The target is an integrase family protein from Pseudomonadota.

Target sequence: MLTDTAIKALKAQKKLYKVSDRDGMYVVVQPSGAIVFRYDYRLNGRRETLTLGRYGPDGLSLARAREKLIDAKRAISEGRSPAQEKQHDKRRLKEAKRFGEFGEKWFQESRMADSTRAMRRSIYERDILPTFRNRLLTEITPDDLRMMCGKVKDRGAPATAVHVRDIVKLIFAFAILYGEKVANPADEVGPASIATFVPKDRSLSPAEMAPRSP

Starting nanobody, numbered sequentially along its chain: QVQLVESGGGLVQAGGSLRLSCAASGSIFRNSSIGWYRQAPGKERELVAAITSDGLTMYADSVKGRFTISRDNAKNTVYLQMNSLKPEDTAVYYCNFIRSGRRGGRGFIDSYWGKGTPVTVSS

This is the structural model for those sequences.
Amino acid sequence: MLTDTAIKALKAQKKLYKVSDRDGMYVVVQPSGAIVFRYDYRLNGRRETLTLGRYGPDGLSLARAREKLIDAKRAISEGRSPAQEKQHDKRRLKEAKRFGEFGEKWFQESRMADSTRAMRRSIYERDILPTFRNRLLTEITPDDLRMMCGKVKDRGAPATAVHVRDIVKLIFAFAILYGEKVANPADEVGPASIATFVPKDRSLSPAEMAPRSP
Amino acid sequence: QVQLVESGGGLVQAGGSLRLSCAASGSIFRNSSIGWYRQAPGKERELVAAITSDGLTMYADSVKGRFTISRDNAKNTVYLQMNSLKPEDTAVYYCNFIRSGRRGGRGFIDSYWGKGTPVTVSS
């Protein structure tokens, strides 16, 4: 049975080697010095290896690795492959789409007047992209949108804050209608809750559409 | 229980107009985004137009300026007005209701499809 002290004392050798913990879990010490938790099992007549994670500050503690082992053994007892489930989850995360990709596609594919496109593009690039560009669609919450709209309102641009909410709503609606399985965060952020003077149910006049500068 | 009723398809000559309707139960209509899709024989289904729960609209480039999506919340109905129809608009048209929200703190998406209404545009 290993301890954190014992794991920290393990030294890399010319070839990788294994050190057993308990309940069938072991560590692999690689020649690079990396230490990885693993568990070997059989399911449906096949041998499978589950990598639980890497030991260390950027990975797992020993206690966390033992918790993951318990979950893996439960899956195996239920006839499920934890190794296949891990690989499936990794593929899904890699294929997840980012907000900026859908934003650019929405601007390219959506009908709007040239002046409206220019106004929305300016707001998108100034007020939305710096925070949301690289976020996964699944990570963006209503509170994130409220915070973004709040910053724009606090600089004295409440009409622009409504445009921020509307642009985010349209980009998410576009993504959802093209097959993305995400909730639209703007569904919980009403335009009336952010506007001071601009009712949700009217088009803005040209004067109201001009951004109020920082 | 969600029920979607599509109507308004048919045969029309090029340059003509049709109005498609899609009605849904009131309990899901208010919080739904609605999309119109079409599928021509041998082609993939494509988005044509969509309208959000609070009335924001979007359109595919292929129908830009010719089609208009609208919603009537009192009748729980979405319309697709199709003007200046071309033979390339020939397809089966489907409405799709997408409802999103939170359930126990997690987001969810429910998607409901109509059975489709055929549109044929003759030259």

All structures and binding changes here are computational predictions, not experimental observations.

Problem: Is the binder variant L56V predicted to improve on the starting design?

Solution: No, it is a step backward. L56, in CDR2, rests against target D166 and L170, whereas the variant has no reliable modelled pose. The shorter valine may not reach them. The starting design remains the running best.

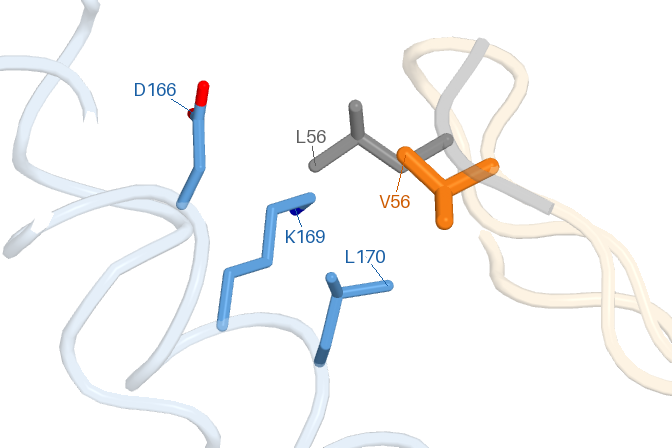
L56V beside target D166, K169 and L170, with the old side chain gray, the new one orange and target residues blue. Dashes in these pictures mark polar contacts in a single prediction; the text follows the consensus of the predictions, so the two can differ.

Problem: Do S100P and R106T together raise, lower or preserve predicted binding?

Solution: They lower it. In CDR3, S100 touches target A183 and hydrogen-bonds to D187, while binder R106 has no steady partner. The variant cannot be placed confidently. Proline removes a hydroxyl and restricts the backbone, but either replacement could be responsible.

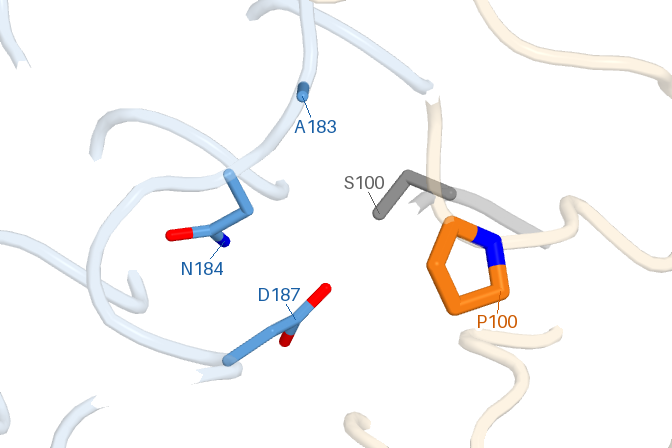
S100P laid onto the earlier pose, near target A183, N184 and D187.

Problem: Where does the Y59G and G107Q variant stand in predicted binding?

Solution: Ahead, and it becomes the running best. Binder position 59 trades packing against target R111 for a backbone hydrogen bond, and binder D61 gains one with target E109. Where G107 only grazes target A183, Q107 hydrogen-bonds to its backbone. Either replacement may contribute.

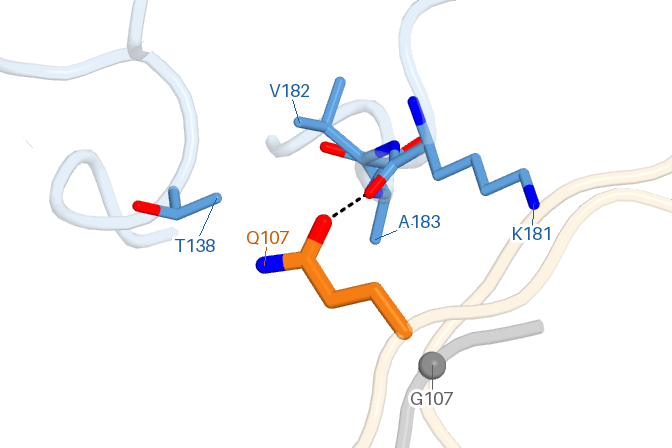
G107Q near target T138, V182 and A183, with the old binder laid onto the new pose.

Problem: What is the predicted binding consequence of L56W with I98E?

Solution: Decline, and a large one. Binder L56 lies against target D166, K169 and L170, and binder I98 against target I176 and L177. The variant has no dependable pose. Tryptophan may crowd its site, or glutamate may bury a charge against nonpolar side chains.

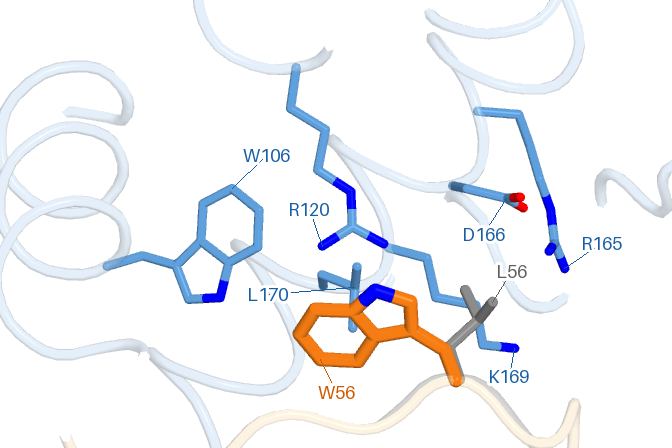
L56W laid onto the earlier pose, near target W106, D166, K169 and L170.

Problem: After S100A, how well is this binder expected to bind?

Solution: Probably less well than before. In the running best, S100 only brushes target I176, V182, A183 and N184. Alanine settles against A183, so the contacts do not explain the decline.

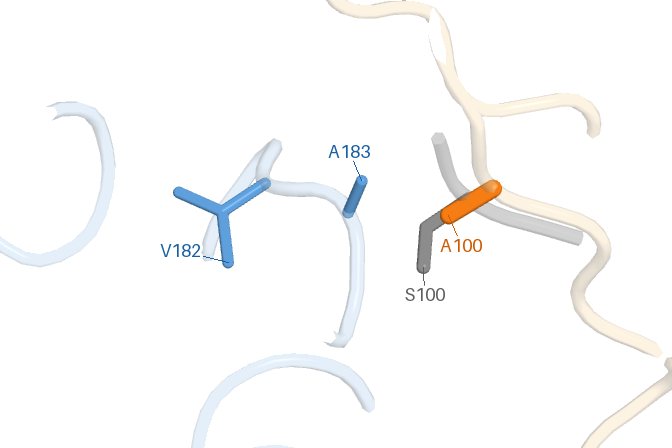
S100A near target V182 and A183, with the old binder laid onto the new pose.

Problem: What does I109T do to the computed strength of the complex?

Solution: It strengthens it greatly and is carried forward. This CDR3 position leans on target K181 before and after, so the contacts offer no explanation. A smaller, polar side chain may be more comfortable beside the charged lysine.

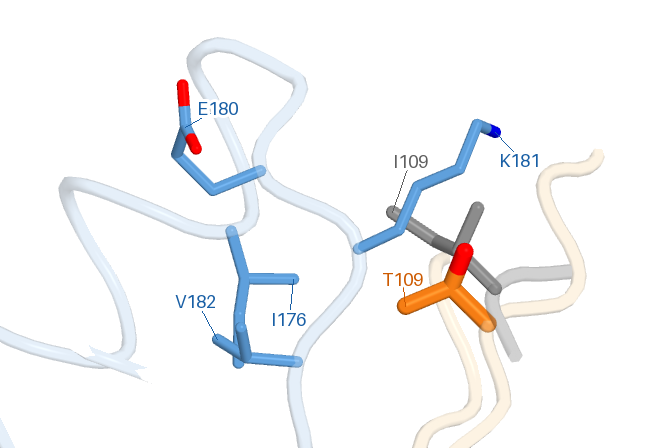
I109T with target I176, E180, K181 and V182.

Problem: Is Q107R a predicted improvement over the running best?

Solution: No, it is a large step backward. Q107 now hydrogen-bonds to the backbone of target T138 and A183 and touches V182 and A183. Arginine contacts T138 and A183 without those bonds, although binder T109 gains one to the target V182 backbone. Arginine's length or charge may fit poorly here.

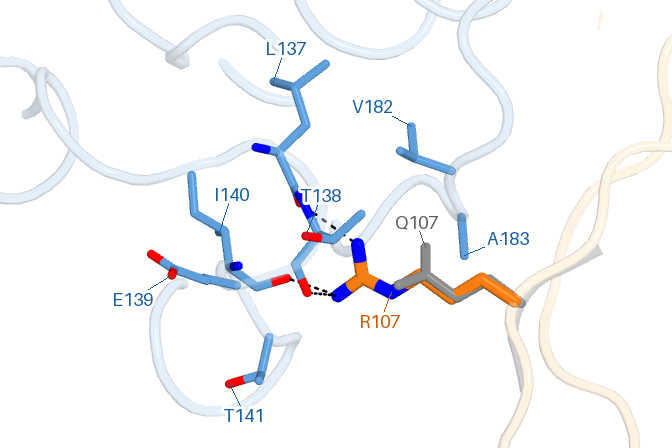
Q107R near target T138, V182 and A183, with the old binder laid onto the new pose.

Problem: Does S33L raise, lower or preserve predicted binding?

Solution: It raises it, giving a new running best. In CDR1, serine reaches only target L177, while leucine covers A173, I176 and L177. Binder A50 also gains contact with L177. Fuller coverage of this hydrophobic helix face is the likely benefit.

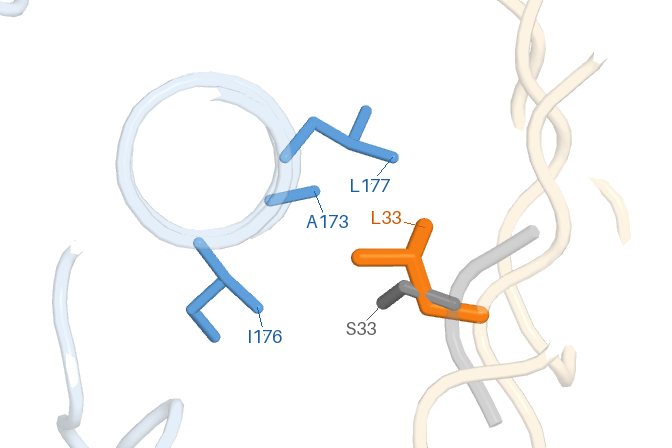
S33L with target A173, I176 and L177.

Problem: Where does A50V with R102A stand against the running best in modelled binding?

Solution: Far behind. Binder position 50 meets target L177 either way. R102 hydrogen-bonds to the backbone of target I140, whereas A102 merely grazes target A183. Losing the arginine or adding a branched side chain at position 50 could hurt, and this variant cannot separate them.

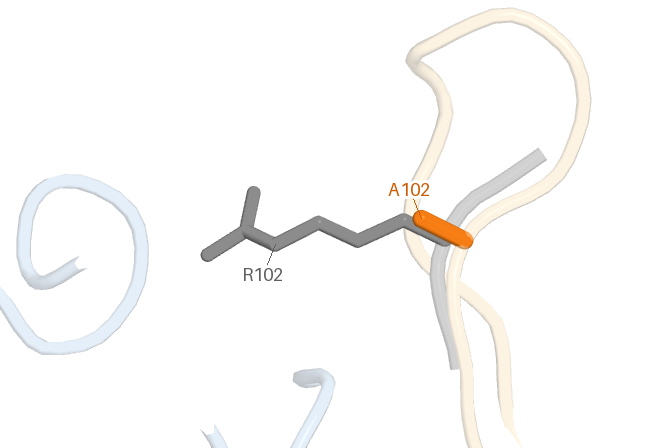
R102A, with the old binder laid onto the new pose and no target residue close enough to draw.

Problem: What binding change is predicted for A50L with D54E?

Solution: None, so the running best stays. L50 extends from target L177 to A173 and F174, and E54 keeps the salt bridges to target R165 and K169 but nears the like-charged D166. Binder Y37 and L47 gain packing, while binder M58 leaves target L170 and A173 for E109. Gains and losses may cancel.

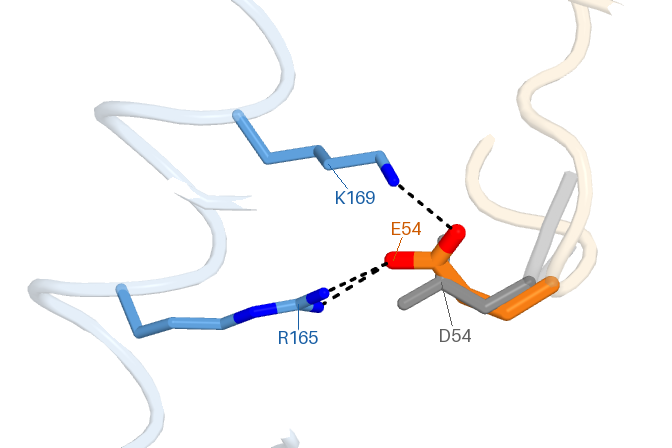
D54E with target R165 and K169.

Problem: After G59Y, how well is this binder expected to bind?

Solution: Probably about as well as before, and G59 is retained. The restored tyrosine keeps the backbone hydrogen bond with target R111, so that bond does not require glycine. Binder R102 loses its bond to target I140 without evident cost.

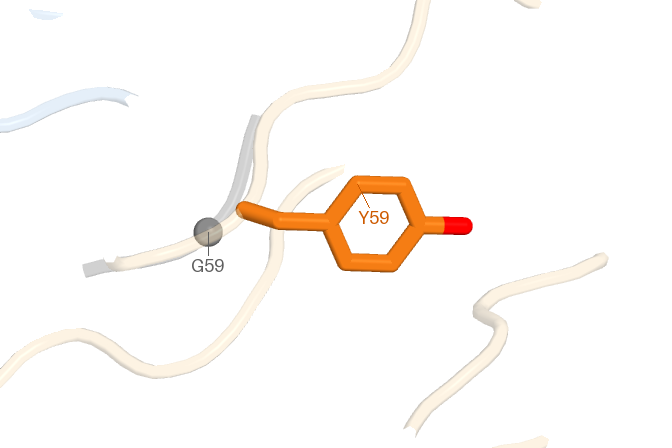
G59Y, with no target residue close enough to draw.

Problem: What does Q107I do to the predicted strength of the complex?

Solution: Nothing notable, so Q107 stays. Isoleucine keeps contact with target V182 but gives up the hydrogen bonds to T138 and A183, and binder R102 again releases target I140. These bonds appear dispensable, so their loss alone is unlikely to explain the earlier declines involving Q107R and R102A.

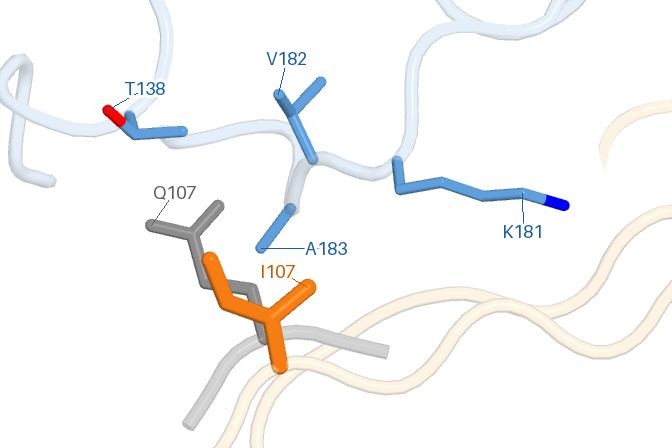
Q107I with target T138, K181, V182 and A183.

Problem: Is L33I with T57D predicted to bind better than the running best?

Solution: No, it is a step backward. I33 still meets target A173, I176 and L177, and binder position 57 still skims target L170. However, binder A50, M58 and R102 lose contact with target L177, A173 and I140, respectively. Altered branching or the added charge may shift the fit.

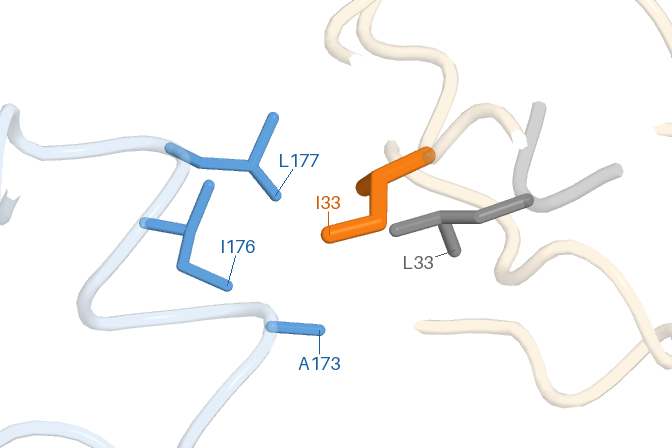
L33I with target A173, I176 and L177.

Problem: Does T52Y raise, lower or preserve computed binding?

Solution: It lowers it sharply. T52, in CDR2, sits against target K169. Tyrosine keeps that contact, reaches A173 and hydrogen-bonds to N184, but binder D54 and L56 lose their packing against target K169 and D166, respectively. The ring may displace its neighbors at a cost that outweighs its own contacts.

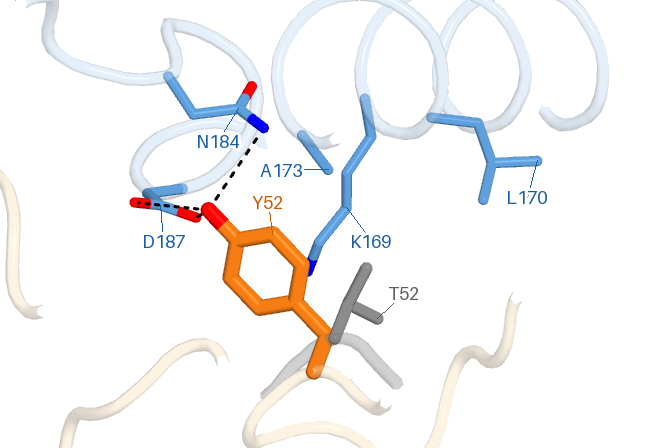
T52Y with target K169, A173 and N184.

Problem: Where does T52R stand relative to the running best in predicted binding?

Solution: Far behind. Threonine's contact with target K169 gives way to a complex with no trustworthy pose. Arginine is probably too large here, and it would bring positive charge next to that lysine.

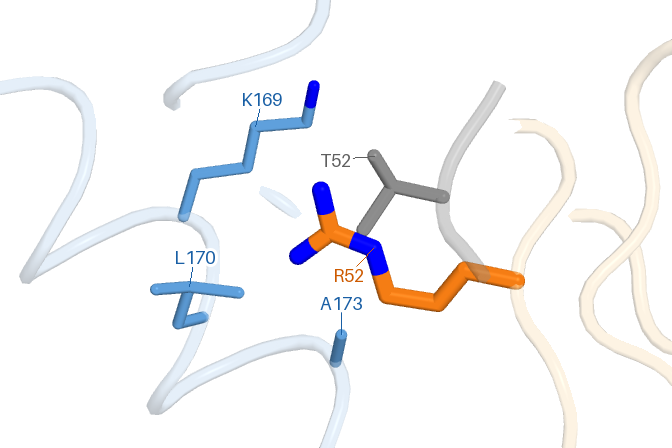
T52R with target K169, L170 and A173.

Problem: What is the modelled binding consequence of T52N with D54P?

Solution: Decline, and a steep one. N52 loses the packing against target K169 and only brushes L170. P54 cannot form aspartate's salt bridges to target R165 and K169, and binder L56 and M58 lose contacts too. The CDR2 fit seems to loosen, though neither replacement is isolated.

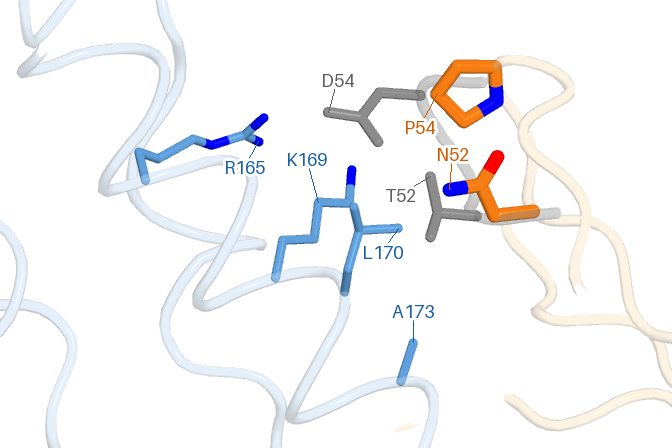
D54P and T52N with target R165, K169, L170 and A173.

Problem: After L33Y and Q107T, how well is this binder expected to bind?

Solution: Probably less well than before. Y33 reaches target K169 and hydrogen-bonds to N184 and D187, but leaves I176 and L177. T107 touches target V182 and A183 without glutamine's hydrogen bonds. Binder L47 loses target L177, and binder R102 moves from target I140 to A183. Uncovering the hydrophobic patch is a plausible cause, though Q107T may contribute.

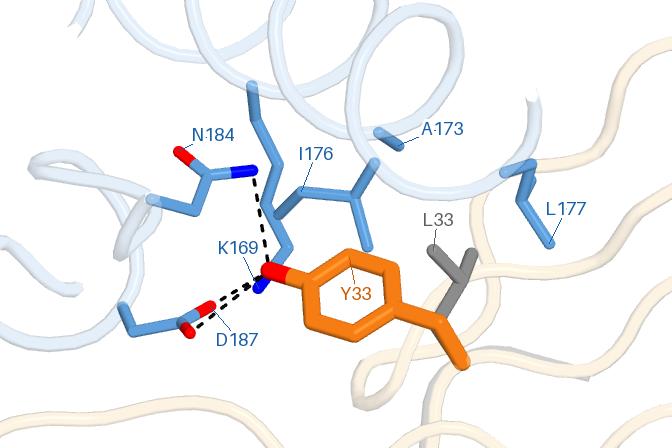
L33Y with target K169, A173, I176, L177, N184 and D187.

Problem: What does S53R do to the predicted strength of the complex?

Solution: Nothing notable, and it is not carried forward. S53, in CDR2, scarcely meets target K169. Arginine lies against target D187 without forming a salt bridge, a contact that apparently adds little.

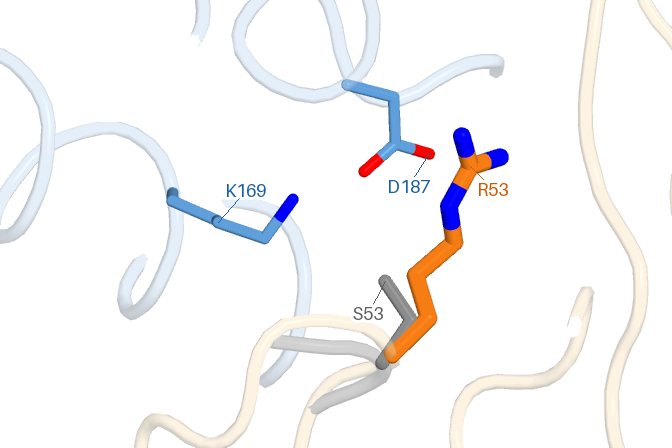
S53R with target K169 and D187.

The overall best design carries S33L, Y59G, G107Q and I109T. It has a confidently modelled interface and is predicted to bind far better than the starting design.

Final sequence: QVQLVESGGGLVQAGGSLRLSCAASGSIFRNSLIGWYRQAPGKERELVAAITSDGLTMGADSVKGRFTISRDNAKNTVYLQMNSLKPEDTAVYYCNFIRSGRRGGRQFTDSYWGKGTPVTVSS

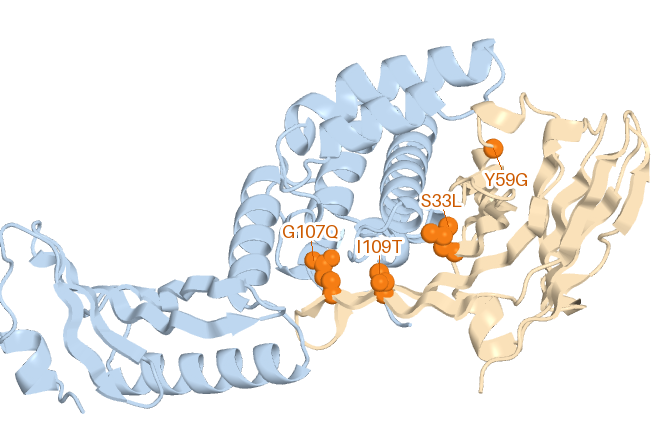
The final complex, with the target pale blue, the binder pale orange and side chains that differ from the start as orange spheres.

The predictions favor nonpolar coverage of the target helix from L170 to Y178, supplied by binder L33, L47, A50, L56, M58 and I98, with leucine preferred to serine at position 33. Nearby, they favor an acidic side chain at binder position 54, facing target R165 and K169, and a compact threonine at binder position 52.

In CDR3, threonine at position 109 is strongly preferred to isoleucine beside target K181, and either glutamine or isoleucine suits position 107. Binder positions 59 and 61 make backbone hydrogen bonds with target R111 and E109, with glycine or tyrosine acceptable at 59.

The predictions disfavor bulky side chains at binder position 52, arginine at 107, valine at 56 and alanine at 100. Glutamate at 98 and proline at 54 are also suspect, though each appears only alongside another replacement. Added contacts bring no assured benefit, especially when they disturb the packing around them.